The target was N-acetylglucosaminylphosphatidylinositol deacetylase from Cryptosporidium, possibly a single domain of it. The site lay across helices and neighbouring loops, on a surface mixing charged, polar and hydrophobic side chains.

Target sequence: MRLLDQYTSFCLIIAHPDDETLFFGPLINHFSNQSNISLYLLCLSNGNYYNKGYIRENELLNACRIIGIQQANIYILNNENLQDNPYIYWPSDVIIKEVYSFINKHHIECIITFDCYGISYHLNHISIYNAIKIIKEDKSLLESSNLKIILTLNTCNVFIKYLGIYSLFWLLIKRR

The binder was an antibody Fv, which began as: VH: QVQLQESGAEVMKPGASVKISCKATGYTVADYFMEWMKQRPGGGLEYIGEIYQKYGSIYYNEKFKGKATFTADTSSNTAYMQLSSLTSEDSAVYYCARKLKPRFYWGQGTTLTVSS VL: DIELTQSPATLSVTPGDSVSLSCRASQSVRDNLHWYQQKSHEPPRLLIKYASTLQSGIPSRFSGSGSGTDFTLSINSVETEDFGMYFCGQTFSQTFTFGGGTKLEIK

In silico complex, binder last:
Amino acid sequence: MRLLDQYTSFCLIIAHPDDETLFFGPLINHFSNQSNISLYLLCLSNGNYYNKGYIRENELLNACRIIGIQQANIYILNNENLQDNPYIYWPSDVIIKEVYSFINKHHIECIITFDCYGISYHLNHISIYNAIKIIKEDKSLLESSNLKIILTLNTCNVFIKYLGIYSLFWLLIKRR
Amino acid sequence: QVQLQESGAEVMKPGASVKISCKATGYTVADYFMEWMKQRPGGGLEYIGEIYQKYGSIYYNEKFKGKATFTADTSSNTAYMQLSSLTSEDSAVYYCARKLKPRFYWGQGTTLTVSS
Amino acid sequence: DIELTQSPATLSVTPGDSVSLSCRASQSVRDNLHWYQQKSHEPPRLLIKYASTLQSGIPSRFSGSGSGTDFTLSINSVETEDFGMYFCGQTFSQTFTFGGGTKLEIK
């Protein structure tokens, strides 16, 4: 991917443990083969809807180790306002505060996450997209960060047969 | 045209508190980060922290936690920094600035003198 | 916090001289090092952003170089309006930090 060759810091934002392998596995494998890339995973909940969040946290850490994300780069939140619940939208301002703090702390240049359909219309996934769209449109947040590119997964098409991994994504923003 | 007008110079006793105002014209104060900086005579700048009222986001440099408190009043388009428990170490010029990193739109500075 | 060390503390020159100011960071800031000028009783003014990019409206006699931990501001043929304080500042970390300054004064 020529567009991303100039960037070295990437953050994959997911809602729950196992989202990374179900939807972003090919992307993670691609970046894990590049020694000049720092790939971070920010998981906004521990997936505790069925009261199994501690198990799912450990499963995420093990899955990421296998597919090549360093444990030091994996962050799993347990925010009371971002609890795993397929029947609610997460508050955008809470997501924005967590994401903005993270991208500044780790000098993130590229965010990768869900599109407006949230894969299966999952409300937590759609909530992440809604918050990222607000960040995209907020000039002050963008200018106060190192963020250059936002990519979203194309929910409608996951074929990589003809165009490679990057055909799976929509470009929301590119900054100089 | 963006302008930031700070409150005037202050002379305070040790142990007191002071509130420095920063009135914005040319933009809405709630929609941008407001930075606060300290500069002692002959010294460099020290970053105190920032506030983004739109999302209730406030960050303090650890050195200034408990010393500085940021607020903003959207109706008067004014940001404030309160410094508590003043000591002679707090004597400095204090700047507010709108962040357009790495450029800043600075206020004129507020000189604070704490005399024992 | 990332410490920035500027040298020299004072630089005495005659108008027309060319000078270089140094800034060293305690850890890498990549290219997130900026140069500011401050005249008496004024807030700082941005000169050079991201190590080497000249800010709009700043004379071309100013230039910057370096990356990582070692940075240089150069002034080619100092003019009388250039005397004052010069600071480096980093915006790599969430807590911004600034150097102690270099005073450029007339000899």

None of these binders was made or assayed, so every structure and outcome is a prediction. Numbering runs sequentially along each chain, not by an antibody scheme. Binder residues are marked VH or VL, and their unmarked partners belong to the target. Each mutant was built from the best design so far, the incumbent, and compared with it.

Mutant 1 changed VH Tyr52 to Leu and VH Tyr55 to Asn, both in CDR-H2. The first tyrosine had hydrogen-bonded to Asp138 and rested against it, Ser140 and Leu141; the second had met Ile96 and Leu141. Should this pair be adopted, the prediction ran, the target would be held far more weakly. No reliable binding geometry emerged. Losing aromatic packing and a hydrogen bond was a plausible cause, though neither mutation could be blamed alone.

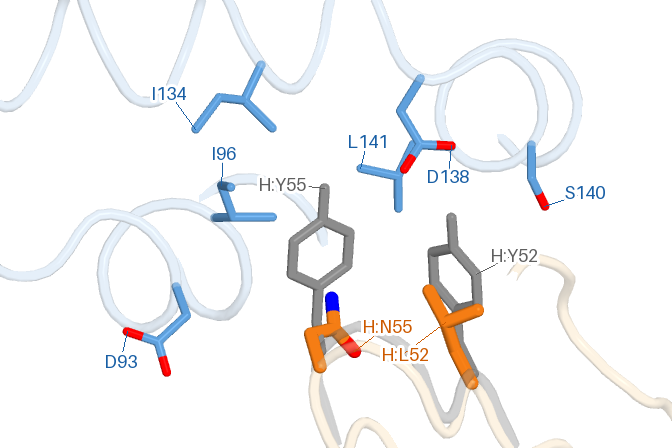
VH Tyr52 to Leu and Tyr55 to Asn overlaid on the earlier pose, with old side chains gray, new ones orange, and target residues including Ile96, Asp138 and Leu141 blue. Only one of the repeated predictions is pictured each time, with dashes for its possible hydrogen bonds; the text follows the consensus of the predictions, so the two can differ.

Mutant 2 changed VH Lys99 to Trp in CDR-H3 and VL Tyr50 to Gln in CDR-L2. The lysine had leaned on Ser144, while the tyrosine had grazed Arg176. Once both were introduced, the modelled antibody bound much more loosely. Its placement was uncertain, leaving the two effects unresolved.

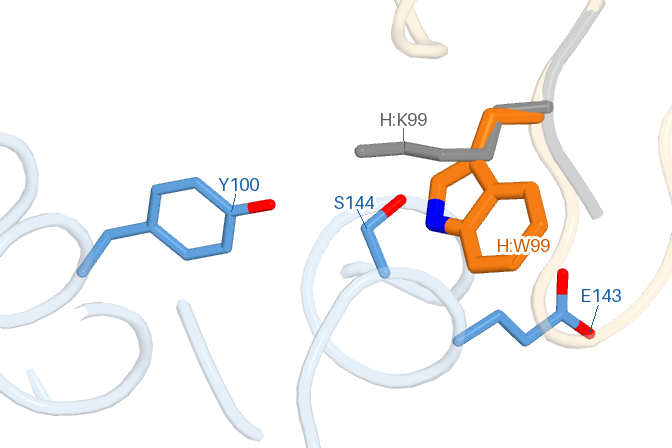
VH Lys99 to Trp overlaid on the earlier pose, near Tyr100, Glu143 and Ser144.

Mutant 3 changed VH Tyr55 to Lys, beside Ile96 and Leu141, and VH Lys99 to Asn, beside Ser144. With these in place, the binder was predicted to fall far short of the incumbent. No dependable complex was found. A charge near hydrophobic residues, a shortened reach toward Ser144, or both might have been responsible.

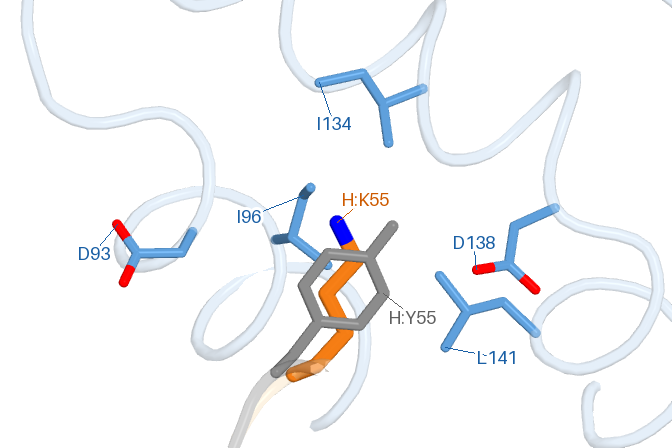
VH Tyr55 to Lys overlaid on the earlier pose, near Asp93, Ile96 and Leu141.

Mutant 4 changed only VH Lys99 to Trp, at the Ser144 contact. This read as a large loss for predicted binding, again without a trustworthy pose. Tryptophan was therefore damaging on its own, perhaps because its rigid ring could not fit where a flexible lysine had.

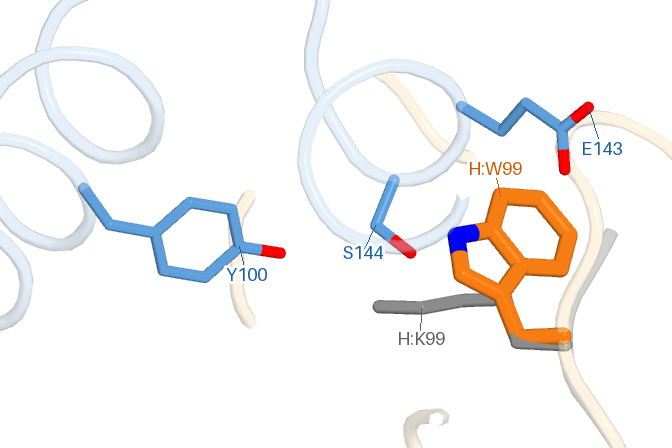
VH Lys99 to Trp superimposed on the earlier pose, beside Tyr100, Glu143 and Ser144.

Mutant 5 changed VL Arg30 to Lys in CDR-L1 and VL Phe92 to Tyr in CDR-L3. The arginine had skimmed Thr8, Ser9 and His107; the phenylalanine had held His107 through packing and a backbone hydrogen bond. Where these mutations were made, computed affinity climbed, and this became the incumbent. VL Lys30 formed a hydrogen bond to Thr8 and a salt bridge with Glu109, while VL Tyr92 kept the His107 contacts and added a backbone hydrogen bond to Asn146. These polar links probably explained the pair's advantage.

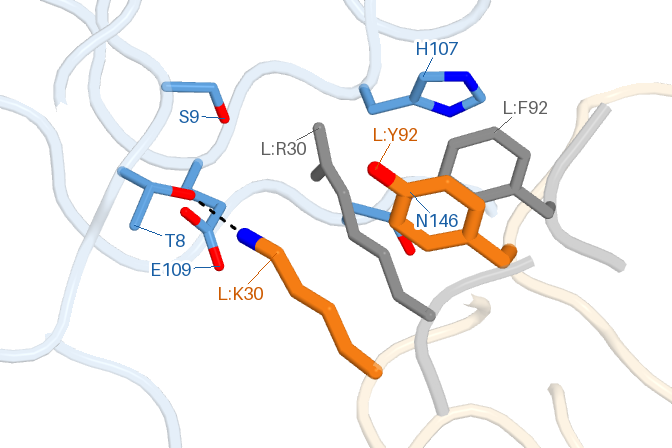
VL Arg30 to Lys and Phe92 to Tyr, with Thr8, His107, Glu109 and Asn146.

Mutant 6 changed VH Tyr55 to Met, replacing a ring that now lay against Asp93, Ile96 and Leu141. Should methionine be adopted, the target was expected to be held more tightly, and the mutation was carried forward. Methionine packed only against Leu141. Elsewhere, VH Asp31 gained a backbone hydrogen bond to Ser140 and VH Tyr52 settled against that serine, while VH Gly56 lost a backbone hydrogen bond to Lys97. A flexible hydrophobic side chain may have let the loops seat better.

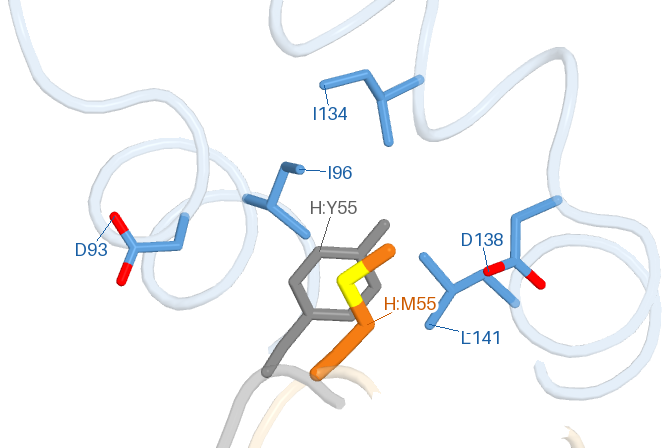
VH Tyr55 to Met, with Asp93, Ile96 and Leu141.

Mutant 7 changed VL Lys30 to Asn and VL Tyr92 to Phe. The lysine had engaged Thr8 and Glu109, the tyrosine His107 and Asn146. Once both were replaced, predicted binding was far looser. The phenylalanine retained His107 packing and the Asn146 bond, but not the His107 hydrogen bond. The shorter, neutral asparagine merely brushed Glu109, so the missing salt bridge probably contributed.

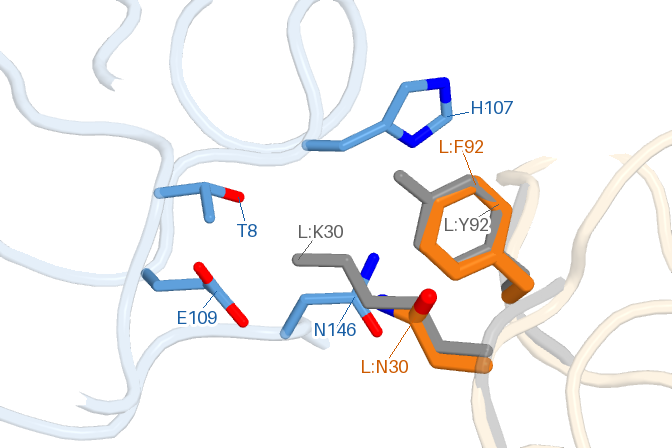
VL Lys30 to Asn and Tyr92 to Phe, with Thr8, His107, Glu109 and Asn146.

Mutant 8 changed VH Gly56 to Ala in CDR-H2 and VH Leu100 to Asn in CDR-H3. The glycine had lacked a steady partner, and the leucine had just reached Glu143. With both in place, the binder outperformed the incumbent in the predictions and succeeded it. The alanine lightly touched Lys97, and the asparagine Glu143. Such faint contacts did not explain the gain.

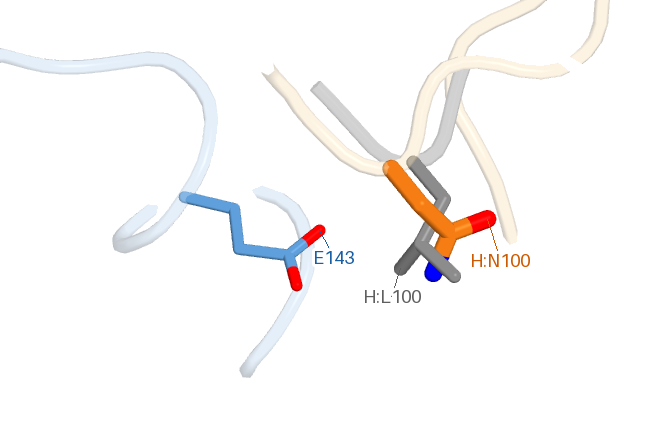
VH Leu100 to Asn, with Glu143.

Mutant 9 changed VH Lys101 to Tyr in CDR-H3 and VL Gln94 to Leu in CDR-L3. The lysine had hydrogen-bonded to the backbone of Glu143 and Ser145 and lain along Glu143 and Ser144; the glutamine had rested on Asn104. The pair amounted to a heavy loss for modelled binding. No convincing pose remained. Tyrosine probably could not mimic an ammonium group donating to backbone carbonyls, although the leucine may also have hurt.

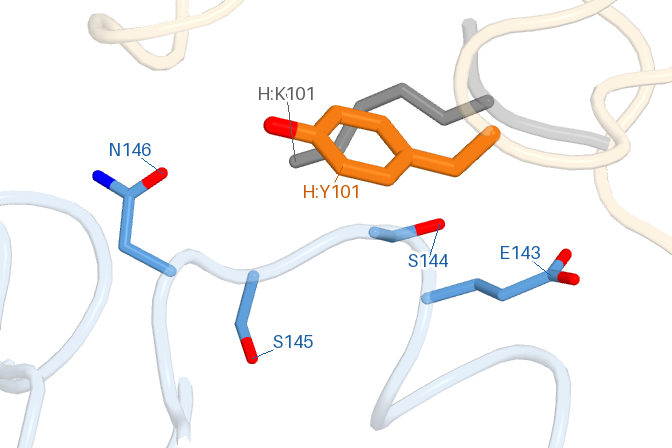
VH Lys101 to Tyr overlaid on the earlier pose, near Glu143, Ser144 and Ser145.

Mutant 10 changed VH Tyr52 to His and VL Tyr50 to Ser. The former had contacted Asp138, Ser140 and Leu141, and the latter now packed against Arg176. Where both were replaced, predicted affinity fell steeply, and the antibody could not be placed with assurance. The smaller side chains may have failed to reach their partners.

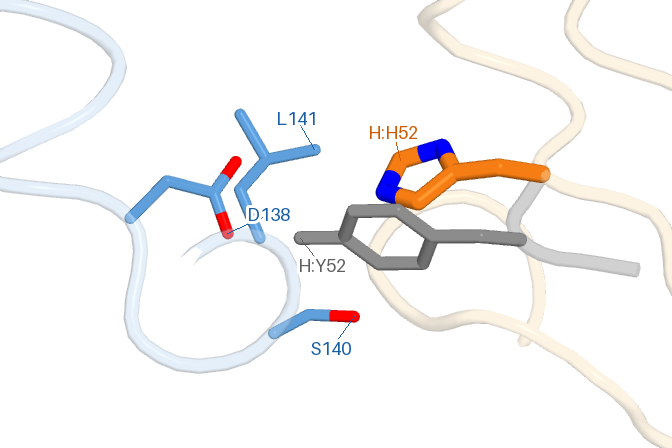
VH Tyr52 to His, with Asp138, Ser140 and Leu141.

Mutant 11 changed VH Lys54 to His in CDR-H2 and VH Asn100 to Asp. The lysine had formed a salt bridge with Asp138, and the asparagine had grazed Glu143. Were these adopted, the computed hold on the target would be far weaker. The geometry was uncertain, but charge offered a possible reason: histidine is mostly neutral, and aspartate could repel Glu143.

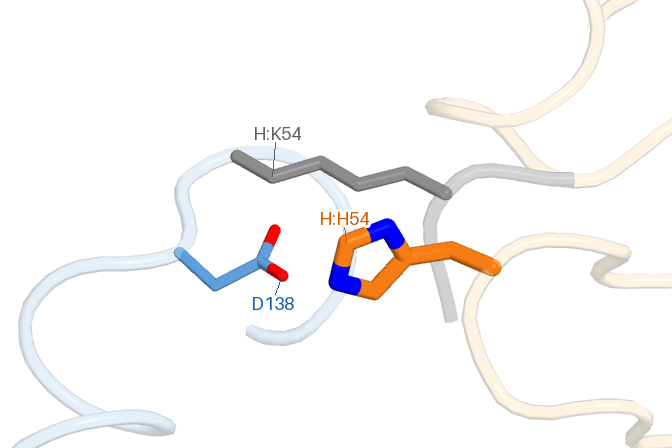
VH Lys54 to His, with Asp138.

Mutant 12 changed VH Asn100 to Pro, near Glu143, and VL Tyr92 to Phe, at His107 and Asn146. Once these were introduced, the binder was predicted to bind more loosely. Both positions kept their contacts and VH Met55 gained packing against Asp138, but VH Lys101 lost its bond to the Ser145 backbone. Proline may have constrained CDR-H3 and shifted its neighbour.

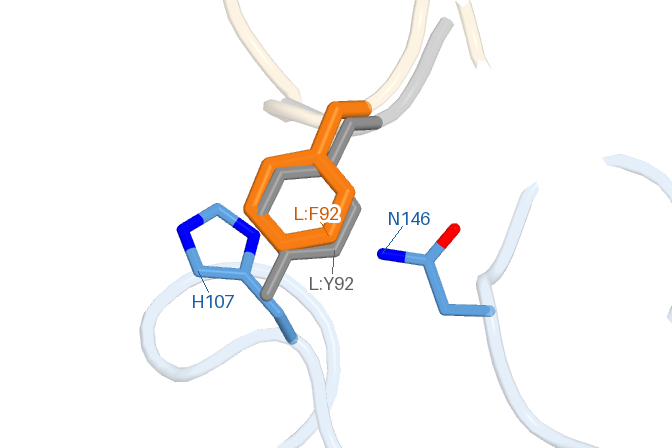
VL Tyr92 to Phe, with His107 and Asn146.

Mutant 13 changed VL Tyr92 to Phe alone, removing the hydroxyl from the partner of His107 and Asn146. With phenylalanine in place, predicted binding roughly matched that of the incumbent, which was retained. The packing and backbone bonds survived, and VH Met55 again reached Asp138. The hydroxyl thus seemed dispensable, pointing to VH Pro100 as the liability in mutant 12 and, less directly, VL Asn30 in mutant 7.

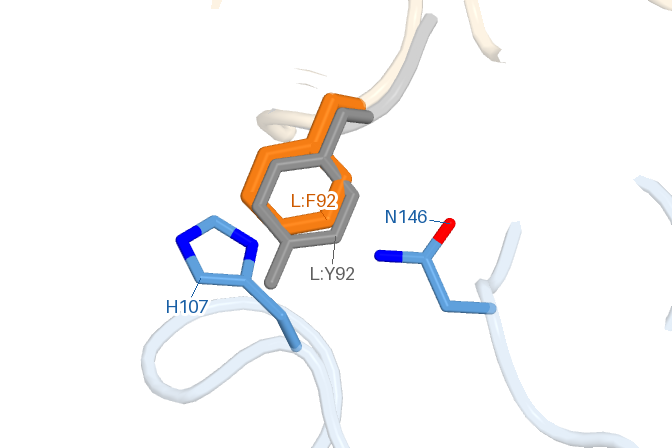
VL Tyr92 to Phe, beside His107 and Asn146.

Mutant 14 changed VH Phe33 to His in CDR-H1 and VL Ser93 to Gly in CDR-L3. The phenylalanine had nestled among Tyr100, Ser140, Leu141 and Ser144; the serine had skimmed His107. This read as a major loss for computed binding. The glycine still brushed His107, and the histidine hydrogen-bonded to Ser140 and Ser144 but left Tyr100. VH Asp31 also lost its Ser140 bond, and VH Lys101 its Ser144 packing. New hydrogen bonds apparently did not repay these losses, though glycine may also have loosened its loop.

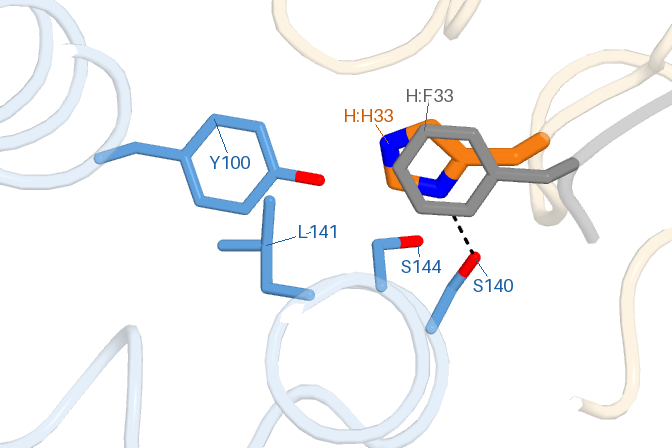
VH Phe33 to His, with Tyr100, Ser140, Leu141 and Ser144.

Mutant 15 changed VH Asn100 to Thr, at the glancing contact with Glu143. Where this single mutation was made, expected affinity dropped sharply. Threonine touched Glu143 just as lightly, so the contacts gave no explanation. Its branched side chain may have favored a different loop shape.

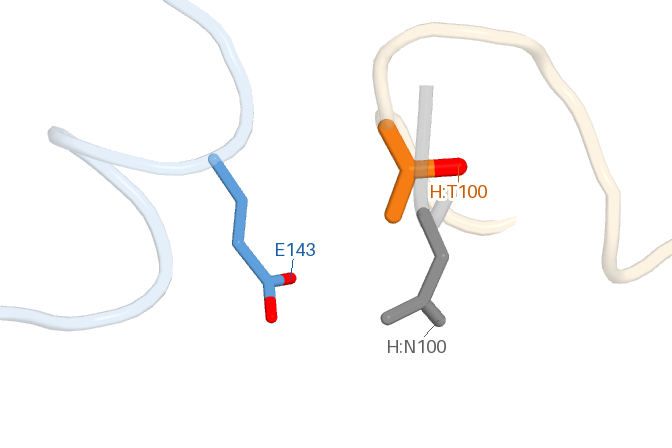
VH Asn100 to Thr near Glu143, with the old binder overlaid on the new pose.

Mutant 16 changed VH Lys101 to Tyr, at Glu143, Ser144 and Ser145, and VL Tyr92 to Phe, at His107 and Asn146. Should both be adopted, the target was predicted to be held much more weakly. No credible complex emerged. Since the VL mutation had been about neutral alone, replacing the backbone-binding lysine was the likely cause.

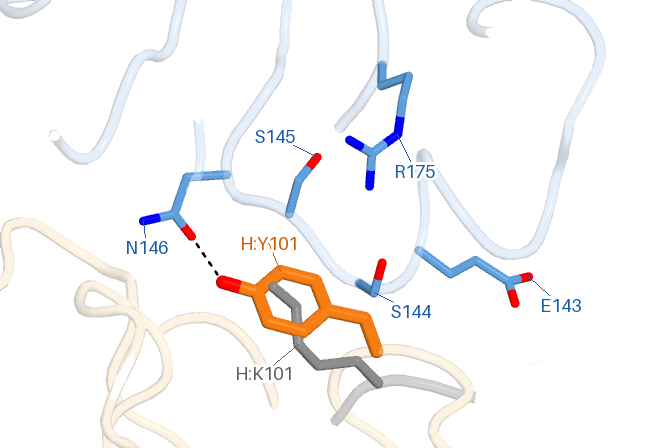
VH Lys101 to Tyr, with Glu143, Ser144, Ser145 and Asn146.

The best design overall was mutant 8, carrying VH Tyr55 to Met, Gly56 to Ala and Leu100 to Asn, plus VL Arg30 to Lys and Phe92 to Tyr. Its predicted binding far exceeded that of the start, with moderate confidence in the modelled interface.

Final sequence: VH: QVQLQESGAEVMKPGASVKISCKATGYTVADYFMEWMKQRPGGGLEYIGEIYQKMASIYYNEKFKGKATFTADTSSNTAYMQLSSLTSEDSAVYYCARKNKPRFYWGQGTTLTVSS VL: DIELTQSPATLSVTPGDSVSLSCRASQSVKDNLHWYQQKSHEPPRLLIKYASTLQSGIPSRFSGSGSGTDFTLSINSVETEDFGMYFCGQTYSQTFTFGGGTKLEIK

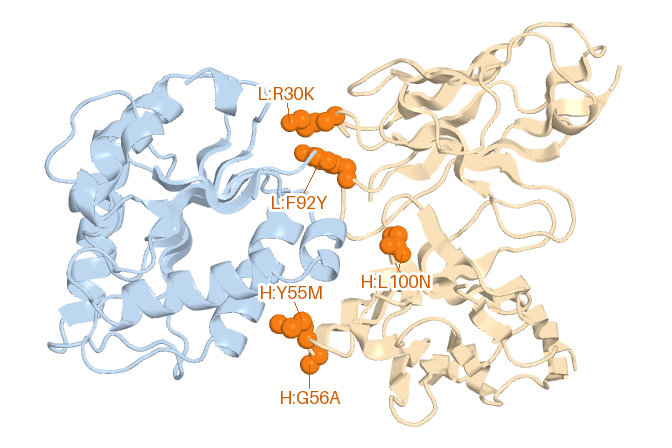
The final complex, with the target pale blue, the binder pale orange and side chains differing from the start as orange spheres.

Taken together, the predictions favored a hydrophobic patch flanked by lysines. Around Leu141, they preferred aromatic VH Phe33 and VH Tyr52, the latter also bonding to Asp138, with flexible, nonpolar VH Met55. VH Lys54 and VL Lys30 supplied positive charge for Asp138 and Glu109 respectively, while VH Lys99 and VH Lys101 donated hydrogen bonds along Glu143 to Ser145. Either tyrosine or phenylalanine served at VL position 92 against His107. Supporting contacts joined VH Asp31 to Ser140, VL Asp31 and VL Tyr50 to Arg176, and VL Gln94 to Asn104.

The clearest things to avoid were tryptophan at VH position 99 and threonine, or probably proline, at VH position 100, where asparagine was preferred despite scant contact. On the less certain evidence of paired mutations, the predictions also favored keeping the other interface lysines and not trading the residues around Leu141 for smaller or more polar ones.